Student: The target is an Arenibacter heavy-metal resistance protein: MDLKRTCLFLTLLASFISLHAQNDCGLGIGISDTNNIIQVFQLNGEQVAKLKEFIAALEVETRGIEEAETTLFEKHPQSTAEELTDLAKKYEALQLQMVAVSRKYDLKVLALLNEKQYDRYISLCKEVSRKPLDFQQE

The starting minibinder is: MSEWRKFIQDEQKKIEEIRELYKKLIEKYEKVKNNNDDDDIDDDEKEKLLELMKELLKLMIESRKFFKDVKELTKIIDLIYDVAKFIKKNK

Predicted starting complex, target first:
């Protein structure tokens, strides 16, 4: 068996393994129902007030990005390989910003949790086979 | 029972749809690449590759609120770059 064919096969196999990696356990702040987050973690009044502040700040930080993504989808040419490459570059840049903001606010909400609430988050992530967010990676 | 679990299930369904299109694009790209050692791609094959690229990117954009895995996003975008470059080379 040719070494180059063996290396190609291993490369393709590694690509499939990477796509099946465990997803992060995000909270979906701003997407999921706020009452659902409150009930799931049994947030107290001070935590609820902070959660609402974070949701409002998230909406401010993401509004321009979401408008740019919507405009990109509706107006960018998509007929040629070159046009698709340009569209993909622009979408990737915007979506990376969106993901970073979303992760930031998910971490801010997790930081509100006391020890018992955080243990519940870990248990729920395990139940749905998701990797808990890592504060050190910001 | 929980609406949070339902949200995760809906998100996972969209992720799996994107992953299935990604797999179809990889399989088609490798098949076309292996069958065209002389760098002469049939116009029909180019169009099928372009169609899969469009469908994948459209689905990612439509699902952008649910699809937030940075490593997976970058890998899919890199595949789109690779296929586009391959198409341009083989006029």
């Amino acid at each position: 068996m040719d070494l180059k064919r063996t290396c190609l096969f291993l490369t393709l196999l590694a690509s499939f393994i990477s796509l099946h990696a465990q997803n992060d356990c995000g909270l979906g702040i701003g997407i999921s129902d706020t009452n659902n987050i409150i009930q799931v973690f049994q947030l107290n009044g001070e935590q609820v007030a902070k959660l609402k502040e974070f949701i409002a700040a998230l909406e401010v930080e993401t509004r321009g990005i979401e408008e740019a993504e919507t405009t990109l989808f509706e107006k960018h040419p998509q007929s040629t390989a070159e046009e698709l490459t340009d569209l993909a570059k622009k979408y990737e840049a915007l979506q990376l910003q969106m993901v970073a903001v979303s992760r930031k606010y998910d971490l801010k909400v997790l930081a509100l949790l006391n020890e018992k609430q955080y243990d519940r988050y870990i248990s729920l992530c395990k139940e749905v086979s998701r990797k808990p967010l890592d504060f050190q990676q910001e | 029972m929980s609406e949070w679990r339902k949200f995760i299930q809906d998100e996972q369904k969209k992720i799996e749809e994107i992953r299935e299109l990604y797999k179809k694009l990889i399989e088609k790209y490798e098949k076309v690449k292996n069958n065209n050692d002389d760098d002469d791609i049939d116009d029909d094959e180019k169009e099928k590759l372009l169609e899969l690229m469009k469908e994948l990117l459209k689905l990612m954009i439509e699902s952008r609120k649910f699809f937030k895995d940075v490593k997976e996003l970058t890998k899919i975008i890199d595949l789109i770059y690779d296929v586009a470059k391959f198409i341009k080379k083989n006029k």

Where do they meet?

Tutor: Binder helix 1 lies against target N23 to N36 and L124 to R130, while helices 2 and 3 mainly cover target E69 to S102. All structures and effects on binding here are a model's predictions, not measurements.

Student: Binder R19 hydrogen-bonds to target N23; binder A84 and I87 touch target A81. Which way does affinity move with R to H at position 19, A to M at 84 and I to S at 87?

Tutor: Sharply downward, in the prediction. No reliable pose emerges, so contacts cannot explain why.

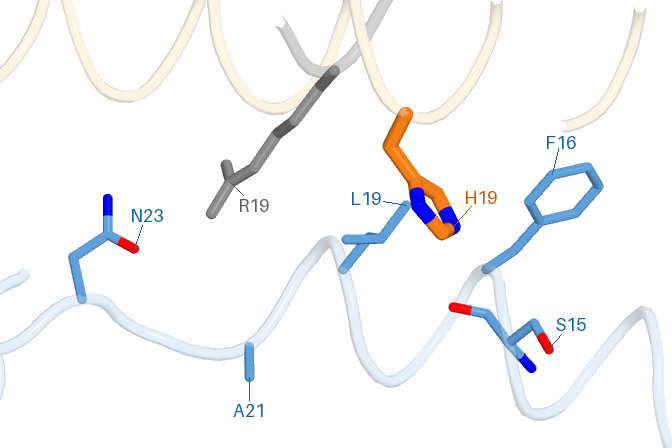
R to H at position 19, overlaid on the earlier pose: old side chain gray, new orange, and target residues, including F16 and N23, blue. Dashes in these pictures mark polar contacts in a single prediction; the text counts only contacts that most of the models share.

Student: Binder E3 touches target N36, E30 has no steady partner, and F67 makes a backbone hydrogen bond to target Q95. Do E to K at position 3, E to F at 30 and F to Y at 67 compromise binding?

Tutor: No, predicted binding roughly matches the start. K3 forms a salt bridge with target D33, F30 touches target L8, and Y67 keeps the backbone bond.

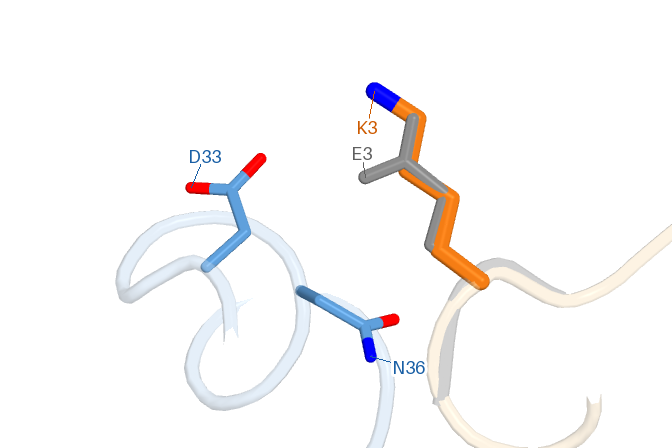
E to K at position 3, with target D33 and N36.

Student: Binder F7 touches target G28, I31 and S32; K54, target Q78 and L84; I77, target A88 and E92. Could F to L at position 7, K to R at 54 and I to W at 77 cost some grip?

Tutor: No, the modelled grip holds. R54 bonds to the target backbone and W77 spreads across target Y91 to L96, perhaps offsetting the smaller L7's lost packing.

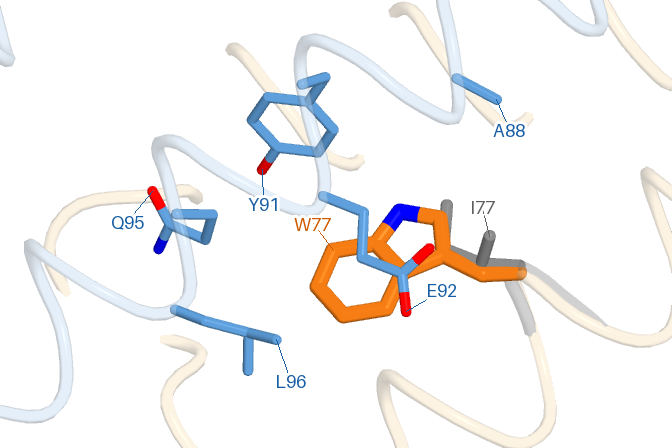
I to W at position 77, with target Y91, E92 and L96.

Student: Binder W4 rests against target C25, L124 and V128. Will W to F at position 4, F to S at 7 and A to V at 84 strengthen engagement?

Tutor: No, it is predicted to be far weaker. V84 still touches target A81, but F4 loses target V128 and S7 only hydrogen-bonds to target S32. Shrinking both aromatics probably buries less nonpolar surface.

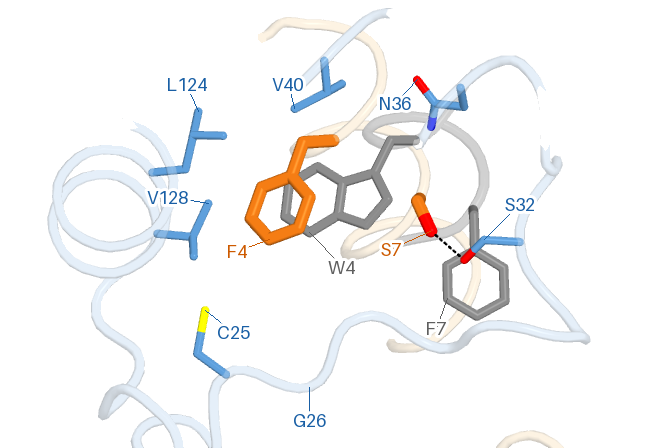
W to F at position 4 and F to S at 7, with target C25, S32 and V128.

Student: Binder I8 touches target V128 and R130; L57, target L87 and A88. Where does affinity go with I to V at position 8, K to R at 54 and L to G at 57?

Tutor: Predicted affinity falls. V8 keeps its partners and R54 again bonds to backbone, but G57 only grazes target F73. Glycine removes packing and may destabilize the helix.

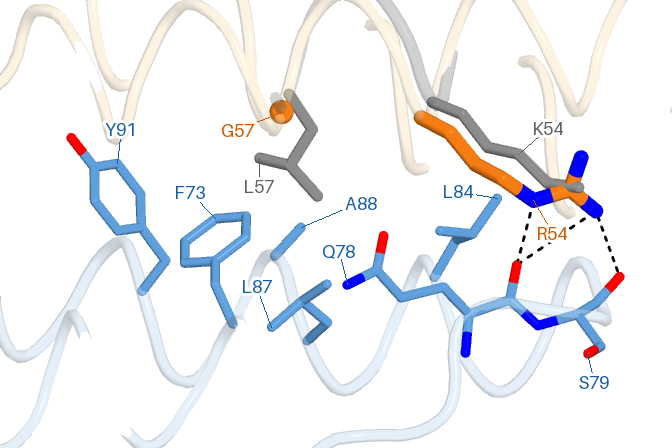
K to R at position 54 and L to G at 57, with target F73, Q78 and L87.

Student: Binder N35 has no steady partner; K68 touches target V99 and hydrogen-bonds to target S102. Do N to A at position 35, K to Y at 68 and I to F at 77 compromise binding?

Tutor: No, computed binding is similar. Y68 loses the bond, while F77 adds target Y91, possibly compensating.

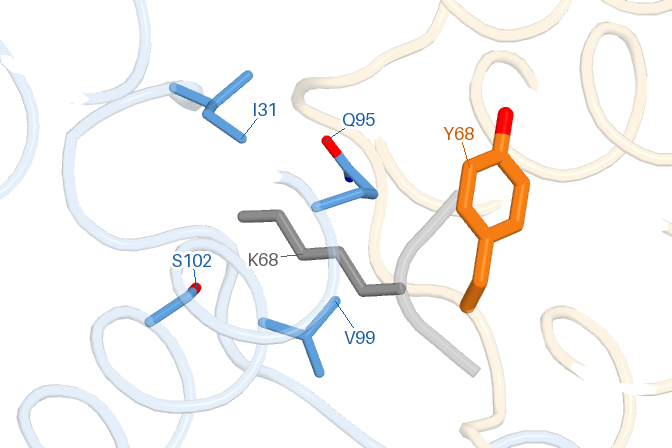
K to Y at position 68, with target V99 and S102.

Student: Binder R5 forms a salt bridge with target E127; K75 lacks steady contacts. Could R to K at position 5, R to L at 19 and K to R at 75 loosen the grip?

Tutor: Yes, the predicted grip loosens. K5 keeps the bridge, L19 loses target N23, and R75 brushes target S18. Helix 2 contacts also shift, leaving the cause unclear.

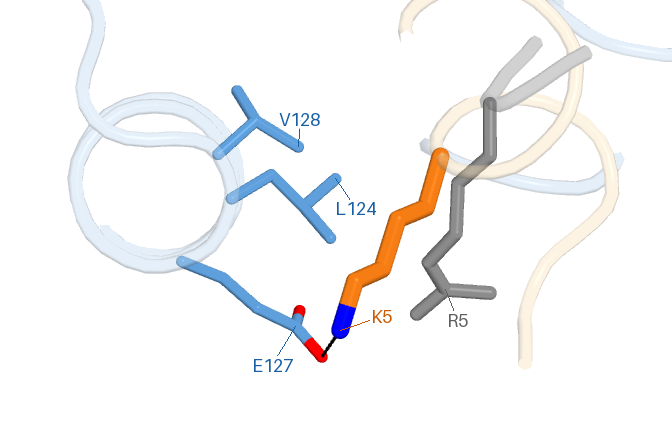
R to K at position 5, with target E127.

Student: Returning to residues that touch target V128, N23 and Q95, will W to F at position 4, R to D at 19 and F to M at 67 strengthen engagement?

Tutor: No, modelled engagement is much weaker. The pose shifts and none of the three holds a steady contact, suggesting helix 1 loses its anchoring.

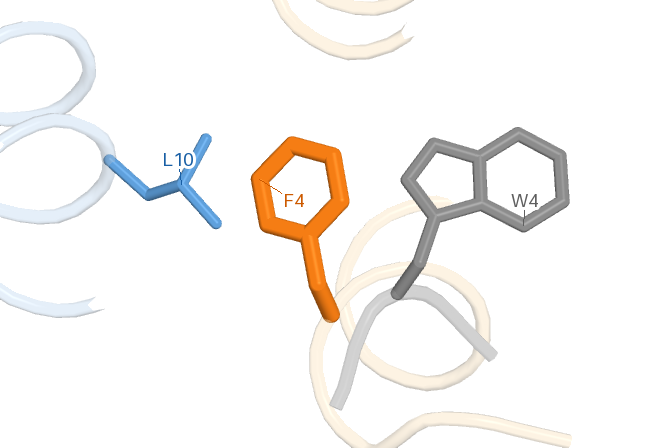
W to F at position 4, with target L10 and the old binder overlaid on the new pose.

Student: Binder V70 touches target L96 and V99; Y81 touches target T85 and K89 and hydrogen-bonds to target E92. Which way does affinity move with E to S at position 3, V to P at 70 and Y to F at 81?

Tutor: Upward, as modelled, making this variant the best design so far. S3 keeps target N36, P70 keeps target V99, and F81 keeps its packing, while binder T74 takes over the bond to target E92. Proline may suit the start of helix 3, though no change is isolated.

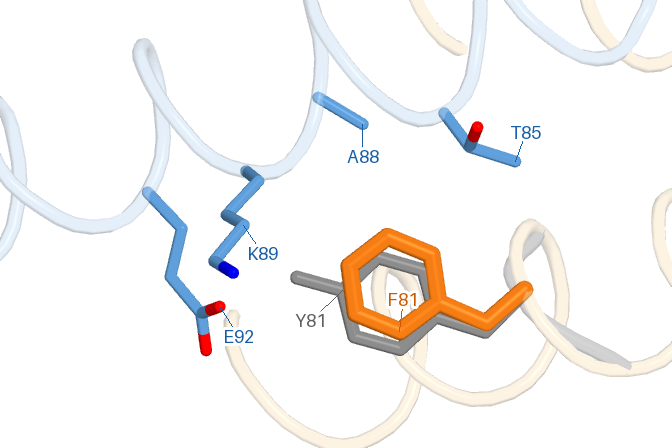
Y to F at position 81, with target T85, K89 and E92.

Student: In that design, binder I15 grazes target N23 and R130; I61 touches target F73 and Y91. Do F to Y at position 7, I to L at 15 and I to W at 61 compromise binding?

Tutor: No, predicted binding improves, and all three carry forward. Y7 retains phenylalanine's partners, L15 grazes target N23, and W61 adds target E69 and T70. Its broad ring plausibly fills that surface better. Binder R64 also gains a salt bridge with target E66.

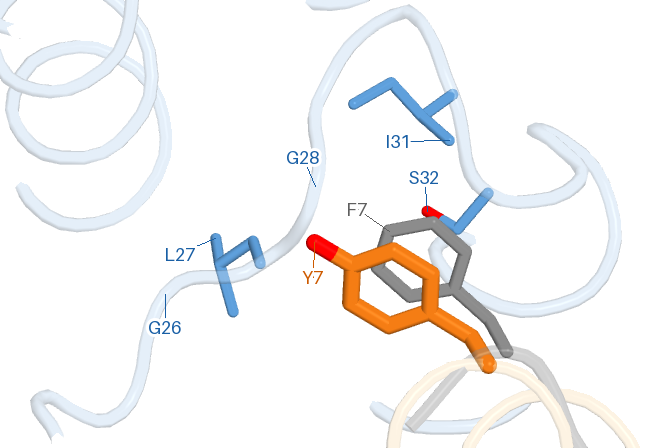
F to Y at position 7, with target G28, I31 and S32.

Student: Binder R5 and E11 form salt bridges with target E127 and R130. Could R to V at position 5, E to L at 11 and R to M at 19 cost some grip?

Tutor: No, the expected grip is about the same, and the changes are not kept. Both bridges and the bond to target N23 vanish, so they seem dispensable, or V5's packing against target V128 compensates.

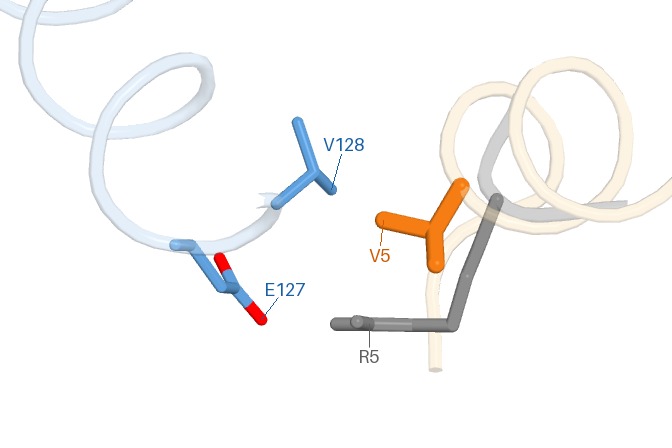
R to V at position 5, with target E127 and V128.

Student: Binder S3 hydrogen-bonds to target N36. Will S to Y at position 3, E to T at 11 and A to M at 84 strengthen engagement?

Tutor: No, predicted engagement weakens. Y3 loses that bond and T11 loses target R130. M84 adds target L84, but binder M53 loses it, perhaps through crowding.

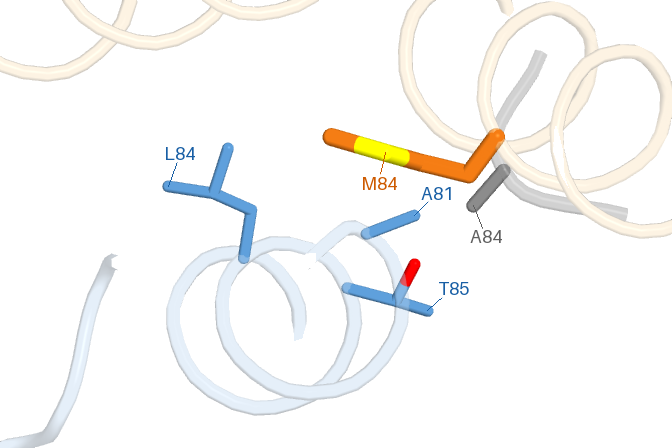
A to M at position 84, with target A81 and L84.

Student: Binder L57 now touches target F73 and A88; K65, target I31; T74, target E92. Where does affinity go with L to F at position 57, K to R at 65 and T to I at 74?

Tutor: Computed affinity drops. R65 pairs with target E66, but I74 cannot replace threonine's hydrogen bond. F57 adds target L87 and Y91, possibly displacing binder M60 from the latter.

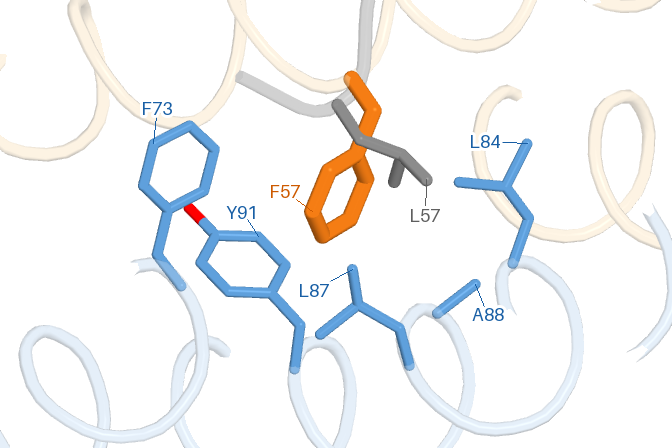
L to F at position 57, with target F73, L87 and Y91.

Student: Binder K23 has no steady partner; L73 touches target E92, Q95 and L96. Do K to E at position 23, L to I at 57 and L to H at 73 compromise binding?

Tutor: Yes, predicted binding suffers, although E23 reaches target F9 and I57 adds target L84 and L87. H73 loses target L96, perhaps being too polar, and binder F67 loses its backbone bond.

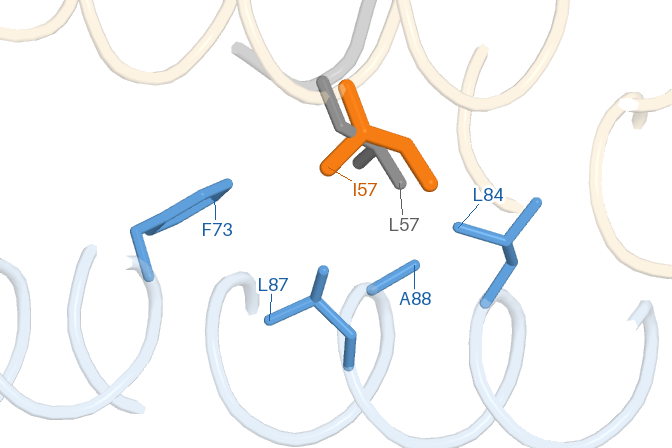
L to I at position 57, with target F73, L84 and L87.

Student: Binder P70 touches target V99; I77, target A88 and E92. Could P to F at position 70, K to R at 75 and I to Y at 77 loosen the grip?

Tutor: Yes, greatly, in the prediction. F70 moves to target E92 and L96, R75 bonds to target S18's backbone, and Y77 adds target Y91. Other aromatics seem tolerated at 77, so I suspect the lost proline or tyrosine's hydroxyl.

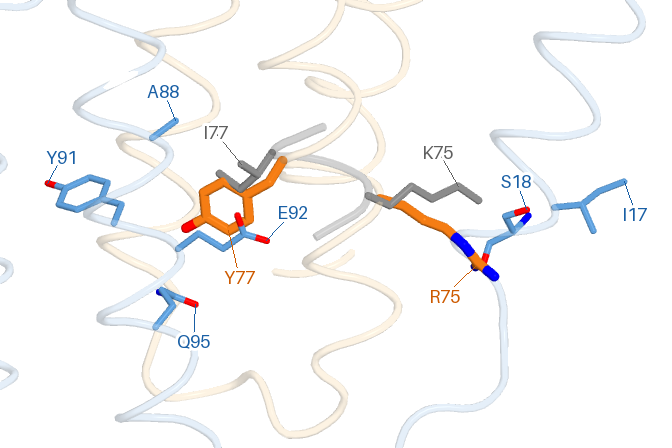
I to Y at position 77 and K to R at 75, with target S18, Y91 and E92.

Student: At residues touching target N23, L96 and A81, will R to L at position 19, L to W at 73 and I to V at 87 strengthen engagement?

Tutor: No, modelled engagement is far weaker. V87 keeps target A81, but L19 only brushes target L13, and W73 only grazes target Y91 and Q95. Binder F67's bond goes again, suggesting tryptophan fits poorly.

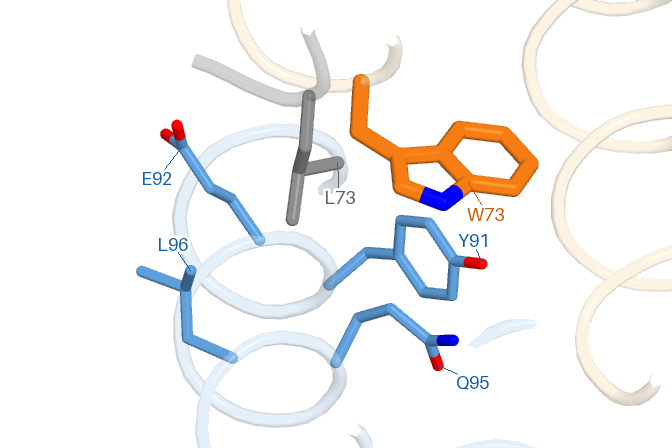
L to W at position 73, with target Y91, Q95 and L96.

Student: Which design is best overall?

Tutor: The one carrying S3, Y7, L15, W61, P70 and F81, predicted to bind better than the start: MSSWRKYIQDEQKKLEEIRELYKKLIEKYEKVKNNNDDDDIDDDEKEKLLELMKELLKLMWESRKFFKDPKELTKIIDLIFDVAKFIKKNK

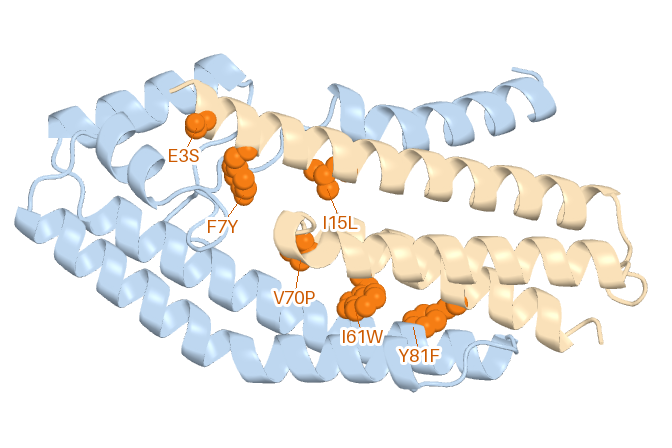
The final complex, target pale blue and binder pale orange, with changed side chains as orange spheres.

Student: What does this target want from a binder?

Tutor: The predictions favor large aromatics at binder positions 4 and 7, against target V128 and I31, and tryptophan at 61, against target F73 and Y91. They favor leucines at 57 and 73, proline at 70 and phenylalanine at 81, with binder S3, R64 and T74 supplying polar bonds.

They disfavor shrinking W4, replacing either leucine or enlarging A84, though grouped changes leave individual blame uncertain. Helix 1's salt bridges look negotiable, and extra contacts often bring no predicted gain when neighbors lose theirs.